Researcher: The target is anthranilate synthase from Lactobacillaceae, possibly just one domain of it. The site spans helices, strands and loops, mixing aromatic and charged side chains with exposed backbone.

Target sequence: MQYKTRKDELKVELLIDNYDSFTYNLYQLIGRLTPDVRVIKNDDLTVAAIKALQPDHIILSPGPGTPAHTGVSPQVVQQLAGQVPILGICMGLEVMVTAFGGSLQGAQHLVHGQATLMHVQPSSLFKDCPMQFMAARYHSLVADAGRLPVNFRIIGTSDDQEIMAVEDVGRQLYGVQFHPESIMTPAAVGEQLIRNFLALKH

Starting minibinder, 86 residues: DFRKYLYVGAKLDKDKDYEVLRLSKAEIEKLNDAGFDVANSQIVKFEVLSVDKESGKTATGLIELMARDGKTAKFKIKAKVVDPNQ

Modeller: The structures are computed, so every effect on binding is a prediction rather than a measurement. Each mutant is built on, and compared with, the best design so far, the incumbent.

Researcher: I'm curious whether N85W leaves the target bound more firmly than the starting design does.

Modeller: No, less firmly in the prediction, so Asn85 stays. This binder loop residue rests against target Arg38 and hydrogen-bonds to the backbone of target Val39. Tryptophan trades both contacts for packing on target Tyr24 and Val39, which apparently cannot replace the amide's bond.

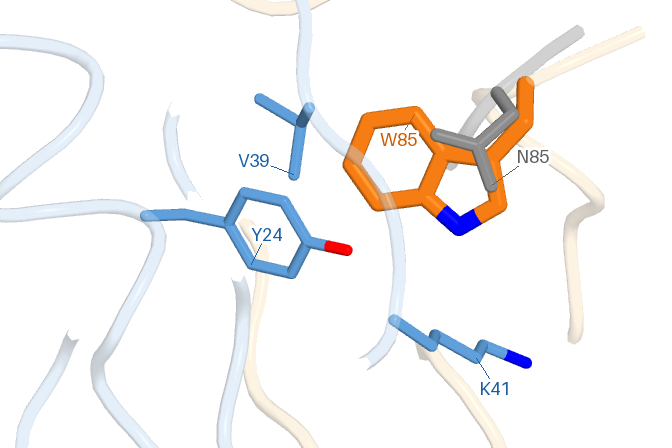
N85W beside target Tyr24, Val39 and Lys41, with the old side chain overlaid in gray on the new pose, the new one orange and the target blue. In every panel, a dashed line is a polar contact in that particular model; a bond that most other predictions lack is treated as absent in the text.

Researcher: Does the G61A mutant outperform the incumbent at binding?

Modeller: Yes, it is predicted to, and becomes the incumbent. Neither residue at this fourth-strand position steadily touches the target. Alanine may stabilize the strand better than flexible glycine. Among shifts elsewhere, binder Gly9 gains a backbone hydrogen bond with target Ser21, and binder Ile43 replaces Val44 against target Phe22.

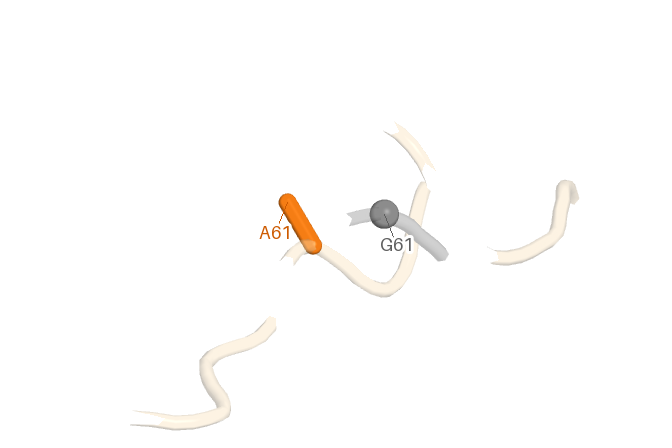
G61A, with no target residue near enough to draw.

Researcher: Does I43L+V44W reduce affinity?

Modeller: Yes, predicted affinity falls sharply, and both are dropped. In the binder's third strand, Leu43 swaps isoleucine's packing on target Phe22 for a backbone hydrogen bond to target Asn25. Binder Trp44, despite its bulk, only grazes Phe22. The strand may fit less well, but neither mutation can be blamed alone.

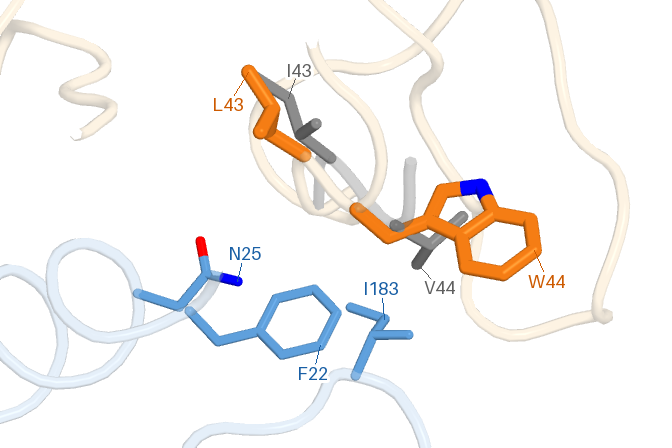
I43L+V44W with target Phe22, Asn25 and Ile183.

Researcher: Is M66K worse at binding than the incumbent?

Modeller: Yes, worse as modelled, so Met66 stays. From the binder's fourth strand it lies against target Ile183 and Met184, whereas lysine keeps only Ile183. A charged tip probably suits this greasy patch poorly.

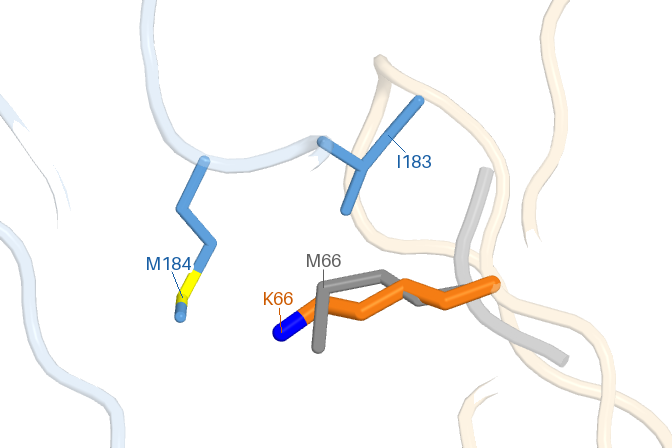
M66K with target Ile183 and Met184.

Researcher: Briefly: N40M and binding?

Modeller: It impairs predicted binding and is discarded. Either residue in this binder loop merely brushes target Ile183, so local contacts don't explain it. Losses elsewhere include the hydrogen bond from binder Arg68 to the backbone of target Thr185.

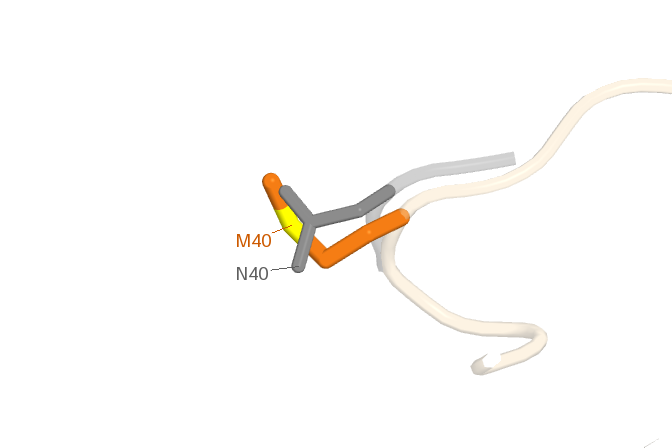
N40M, with no target residue within drawing range.

Researcher: Relative to the incumbent, is G9T+A67W a tighter or a looser binder?

Modeller: Much looser, by prediction, so neither is kept. In the binder's first strand, Thr9 preserves glycine's backbone bond with target Ser21 and adds packing there. Fourth-strand Trp67, like alanine, hardly reaches target Ile183. Binder Phe2, Tyr7 and Tyr18 each lose a contact, suggesting that added bulk at either position unsettles the wider fit.

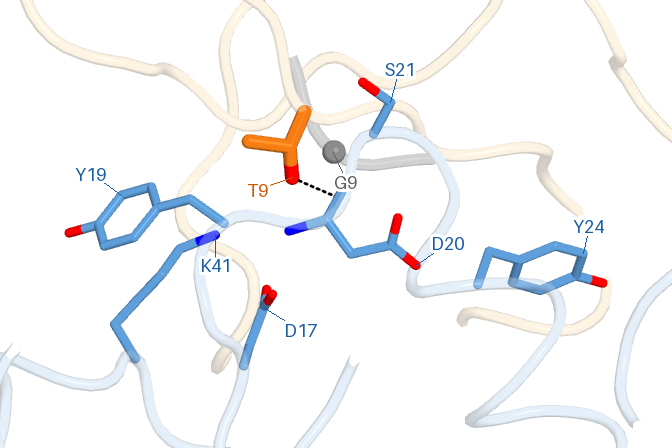
G9T with target Ser21 and neighbours including Asp20 and Tyr24.

Researcher: I'd like to know whether I43V+R68Y holds the target more firmly.

Modeller: No, far less firmly in the prediction, and the incumbent stands. Binder Ile43 had packed against target Phe22, while loop residue Arg68 lay on target Ile183 and Ala187 and bonded to the backbone of Ile183 and Thr185. Tyrosine probably cannot reproduce those bonds, but the mutant has no reliable placement, and the two mutations' effects cannot be separated.

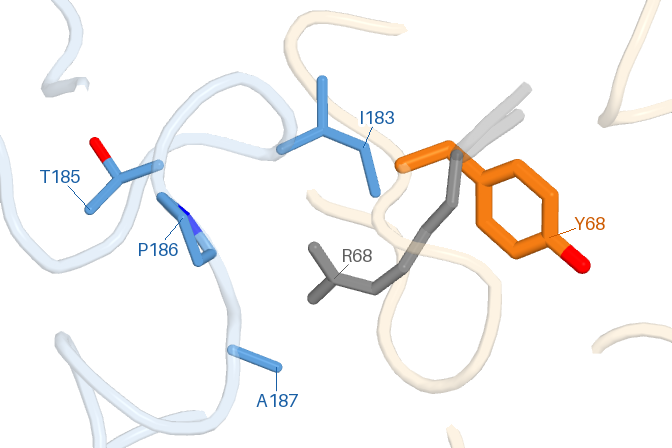
R68Y overlaid on the earlier pose, with target Ile183, Thr185, Pro186 and Ala187.

Researcher: Does L6K+V8Y outperform the incumbent?

Modeller: No, it is predicted to underperform badly and is set aside. In the binder's first strand, Leu6 had skimmed target Gln28 and Val8 had rested on target Phe22. The new charge or the larger ring could be disruptive, but the modelled complex is too uncertain to tell.

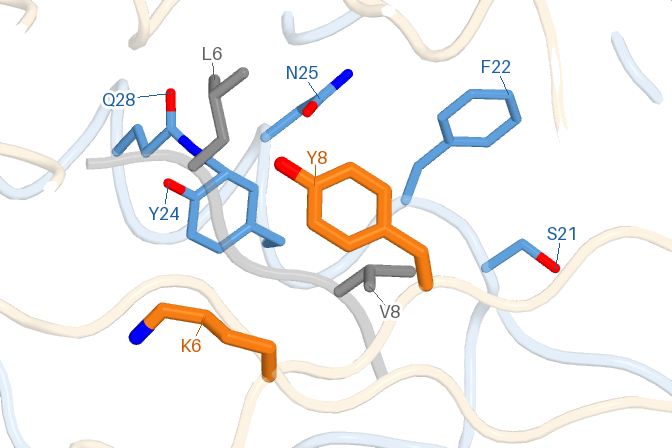
L6K+V8Y with target residues including Phe22, Tyr24 and Gln28.

Researcher: Does L23I+I43V reduce affinity?

Modeller: Yes, computed affinity seems to decrease, so both are dropped. Binder position 23, in the second strand, makes no steady target contact either way. Binder Val43 retains the packing on target Phe22 and adds a backbone bond to target Asn25. However, binder Arg68 loses its bonds to the target backbone, which may outweigh that gain.

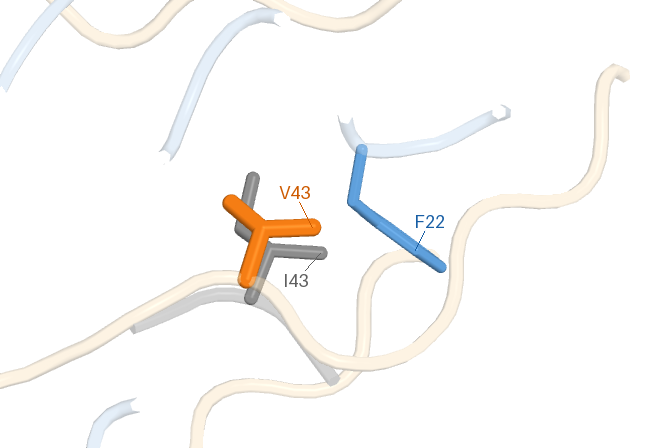
I43V with target Phe22.

Researcher: Is K45D worse at binding than the incumbent?

Modeller: Yes, it is expected to be worse, and Lys45 remains. Both side chains only graze target Phe22. Aspartate generally suits strands poorly and may disturb the binder's third strand, where Ile43 loses its hold on that ring. The charge reversal could also matter.

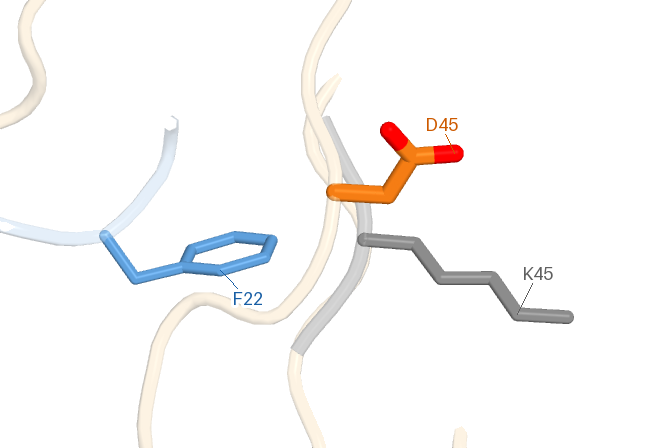
K45D with target Phe22.

Researcher: In short, what does V8I+Y18R do to binding?

Modeller: It improves predicted binding, giving a new incumbent. Binder loop residue Tyr18 had packed against target Asp17, and arginine forms a salt bridge there instead. It keeps the contacts with target Tyr19 and the Asp20 backbone but gives up target Lys41. Binder Ile8 leaves target Phe22, which binder Phe46 now contacts. The charge pairing is a plausible cause, though it is not isolated.

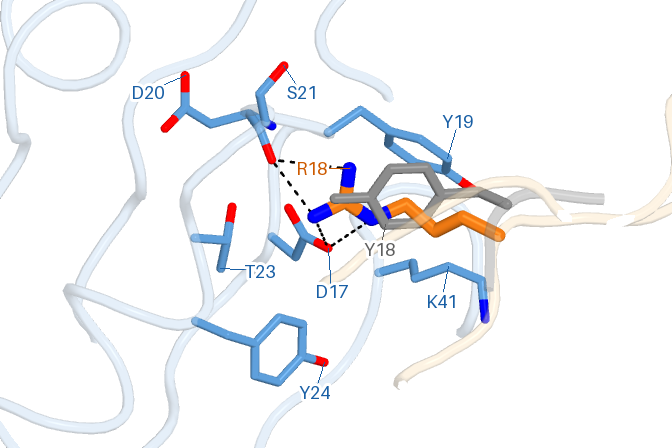
Y18R with target residues including Asp17, Tyr19, Asp20 and Lys41.

Researcher: Against that incumbent, is N85R tighter or looser?

Modeller: Far looser as modelled, so binder Asn85 stays, with its contacts to target Arg38 and Val39. The mutant cannot be placed with confidence. Repulsion from Arg38 is possible, but since tryptophan also fares worse, a need for a compact hydrogen-bonding side chain better fits both results.

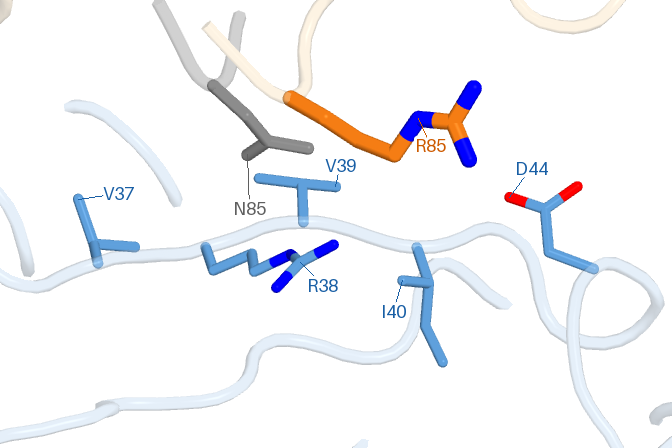
N85R overlaid on the earlier pose, with target residues including Val37, Arg38 and Val39.

Researcher: I'm curious whether R18Y+F46H grips the target more firmly.

Modeller: No, less firmly by prediction, and neither carries forward. Binder Tyr18 replaces the salt bridge to target Asp17 with a hydrogen bond. In the binder's third strand, His46 bonds to the backbone of target Ser21 but loses phenylalanine's packing on target Phe22. Either exchange could account for the decline.

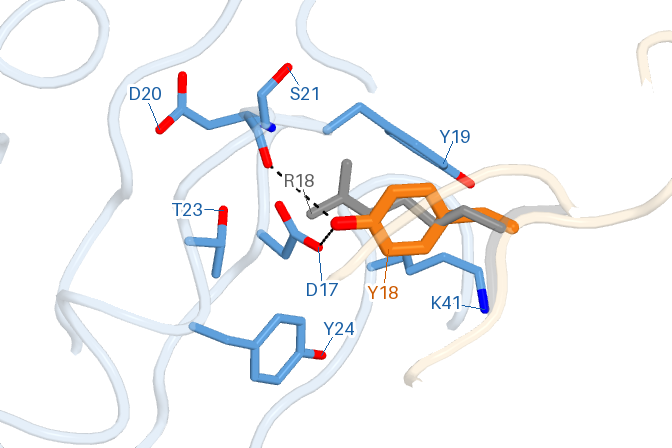
R18Y with target residues including Asp17, Tyr19, Asp20 and Lys41.

Researcher: Does R3N outperform the incumbent?

Modeller: No, its predicted binding is far poorer, so Arg3 stays. This binder loop residue lies against target Gly31 and Arg32 and bonds to the Gly31 backbone. Asparagine may be too short to reach that helix, though there is no dependable pose to check.

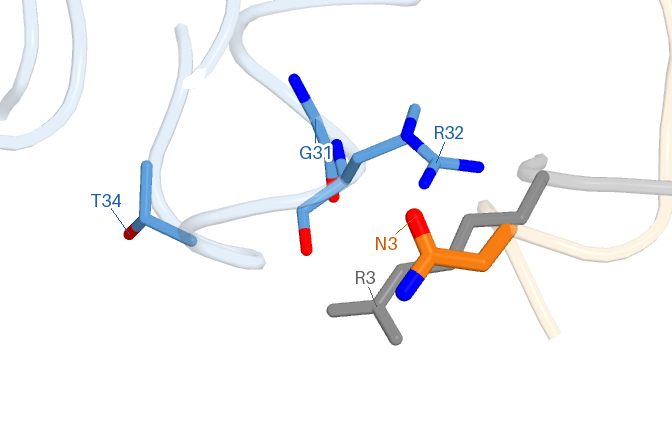
R3N with target Gly31, Arg32 and Thr34.

Researcher: Does L6F reduce affinity?

Modeller: No, predicted affinity seems to increase, and the mutation is kept. Like leucine, binder Phe6 only brushes target Gln28, while binder Arg3 stops packing on target Arg32. The contacts don't explain the gain, although phenylalanine may suit the first strand better.

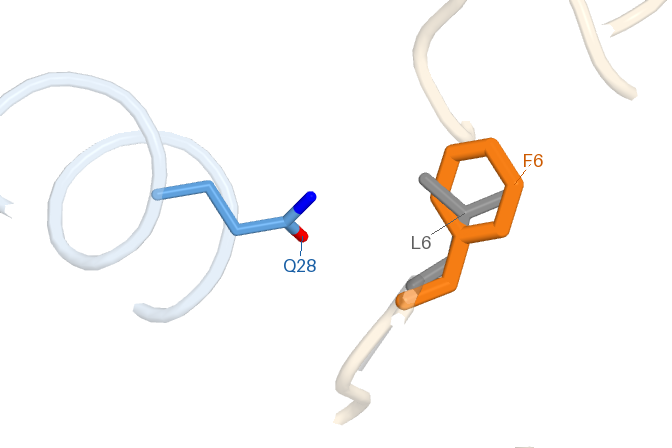
L6F with target Gln28.

Researcher: Which design is best overall?

Modeller: The one carrying L6F+V8I+Y18R+G61A, which has a confidently modelled interface and is predicted to bind far better than the start.

Final sequence: DFRKYFYIGAKLDKDKDREVLRLSKAEIEKLNDAGFDVANSQIVKFEVLSVDKESGKTATALIELMARDGKTAKFKIKAKVVDPNQ

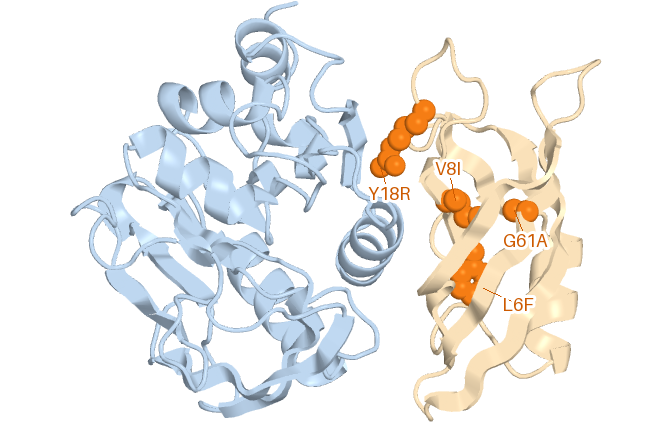
The final complex, with the target pale blue, the binder pale orange and the mutated side chains as orange spheres.

Researcher: What does this target want from a binder?

Modeller: The predictions favor nonpolar packing combined with well-placed polar contacts. Binder Phe2, Tyr7, Val20 and Pro84 cover target Tyr24 and Tyr27, binder Phe46 meets target Phe22, and binder Met66 lies on target Ile183. Binder Gln42 and Asn85 offer amides to the target backbone, though Gln42 is never varied. Long arginines seem to suit binder positions 3, 18 and 68, reaching target Gly31, Asp17 and Ile183 respectively. The evidence for positions 18, 46 and 68 comes only from paired mutations.

The predictions also favor binder Ala61 and Phe6, despite little or no target contact. They argue against bulky replacements at 85, a short side chain at 3, lysine at 66, aspartate at 45 and methionine at 40. Pairs that put large aromatics at 8, 44 or 67 also fare poorly.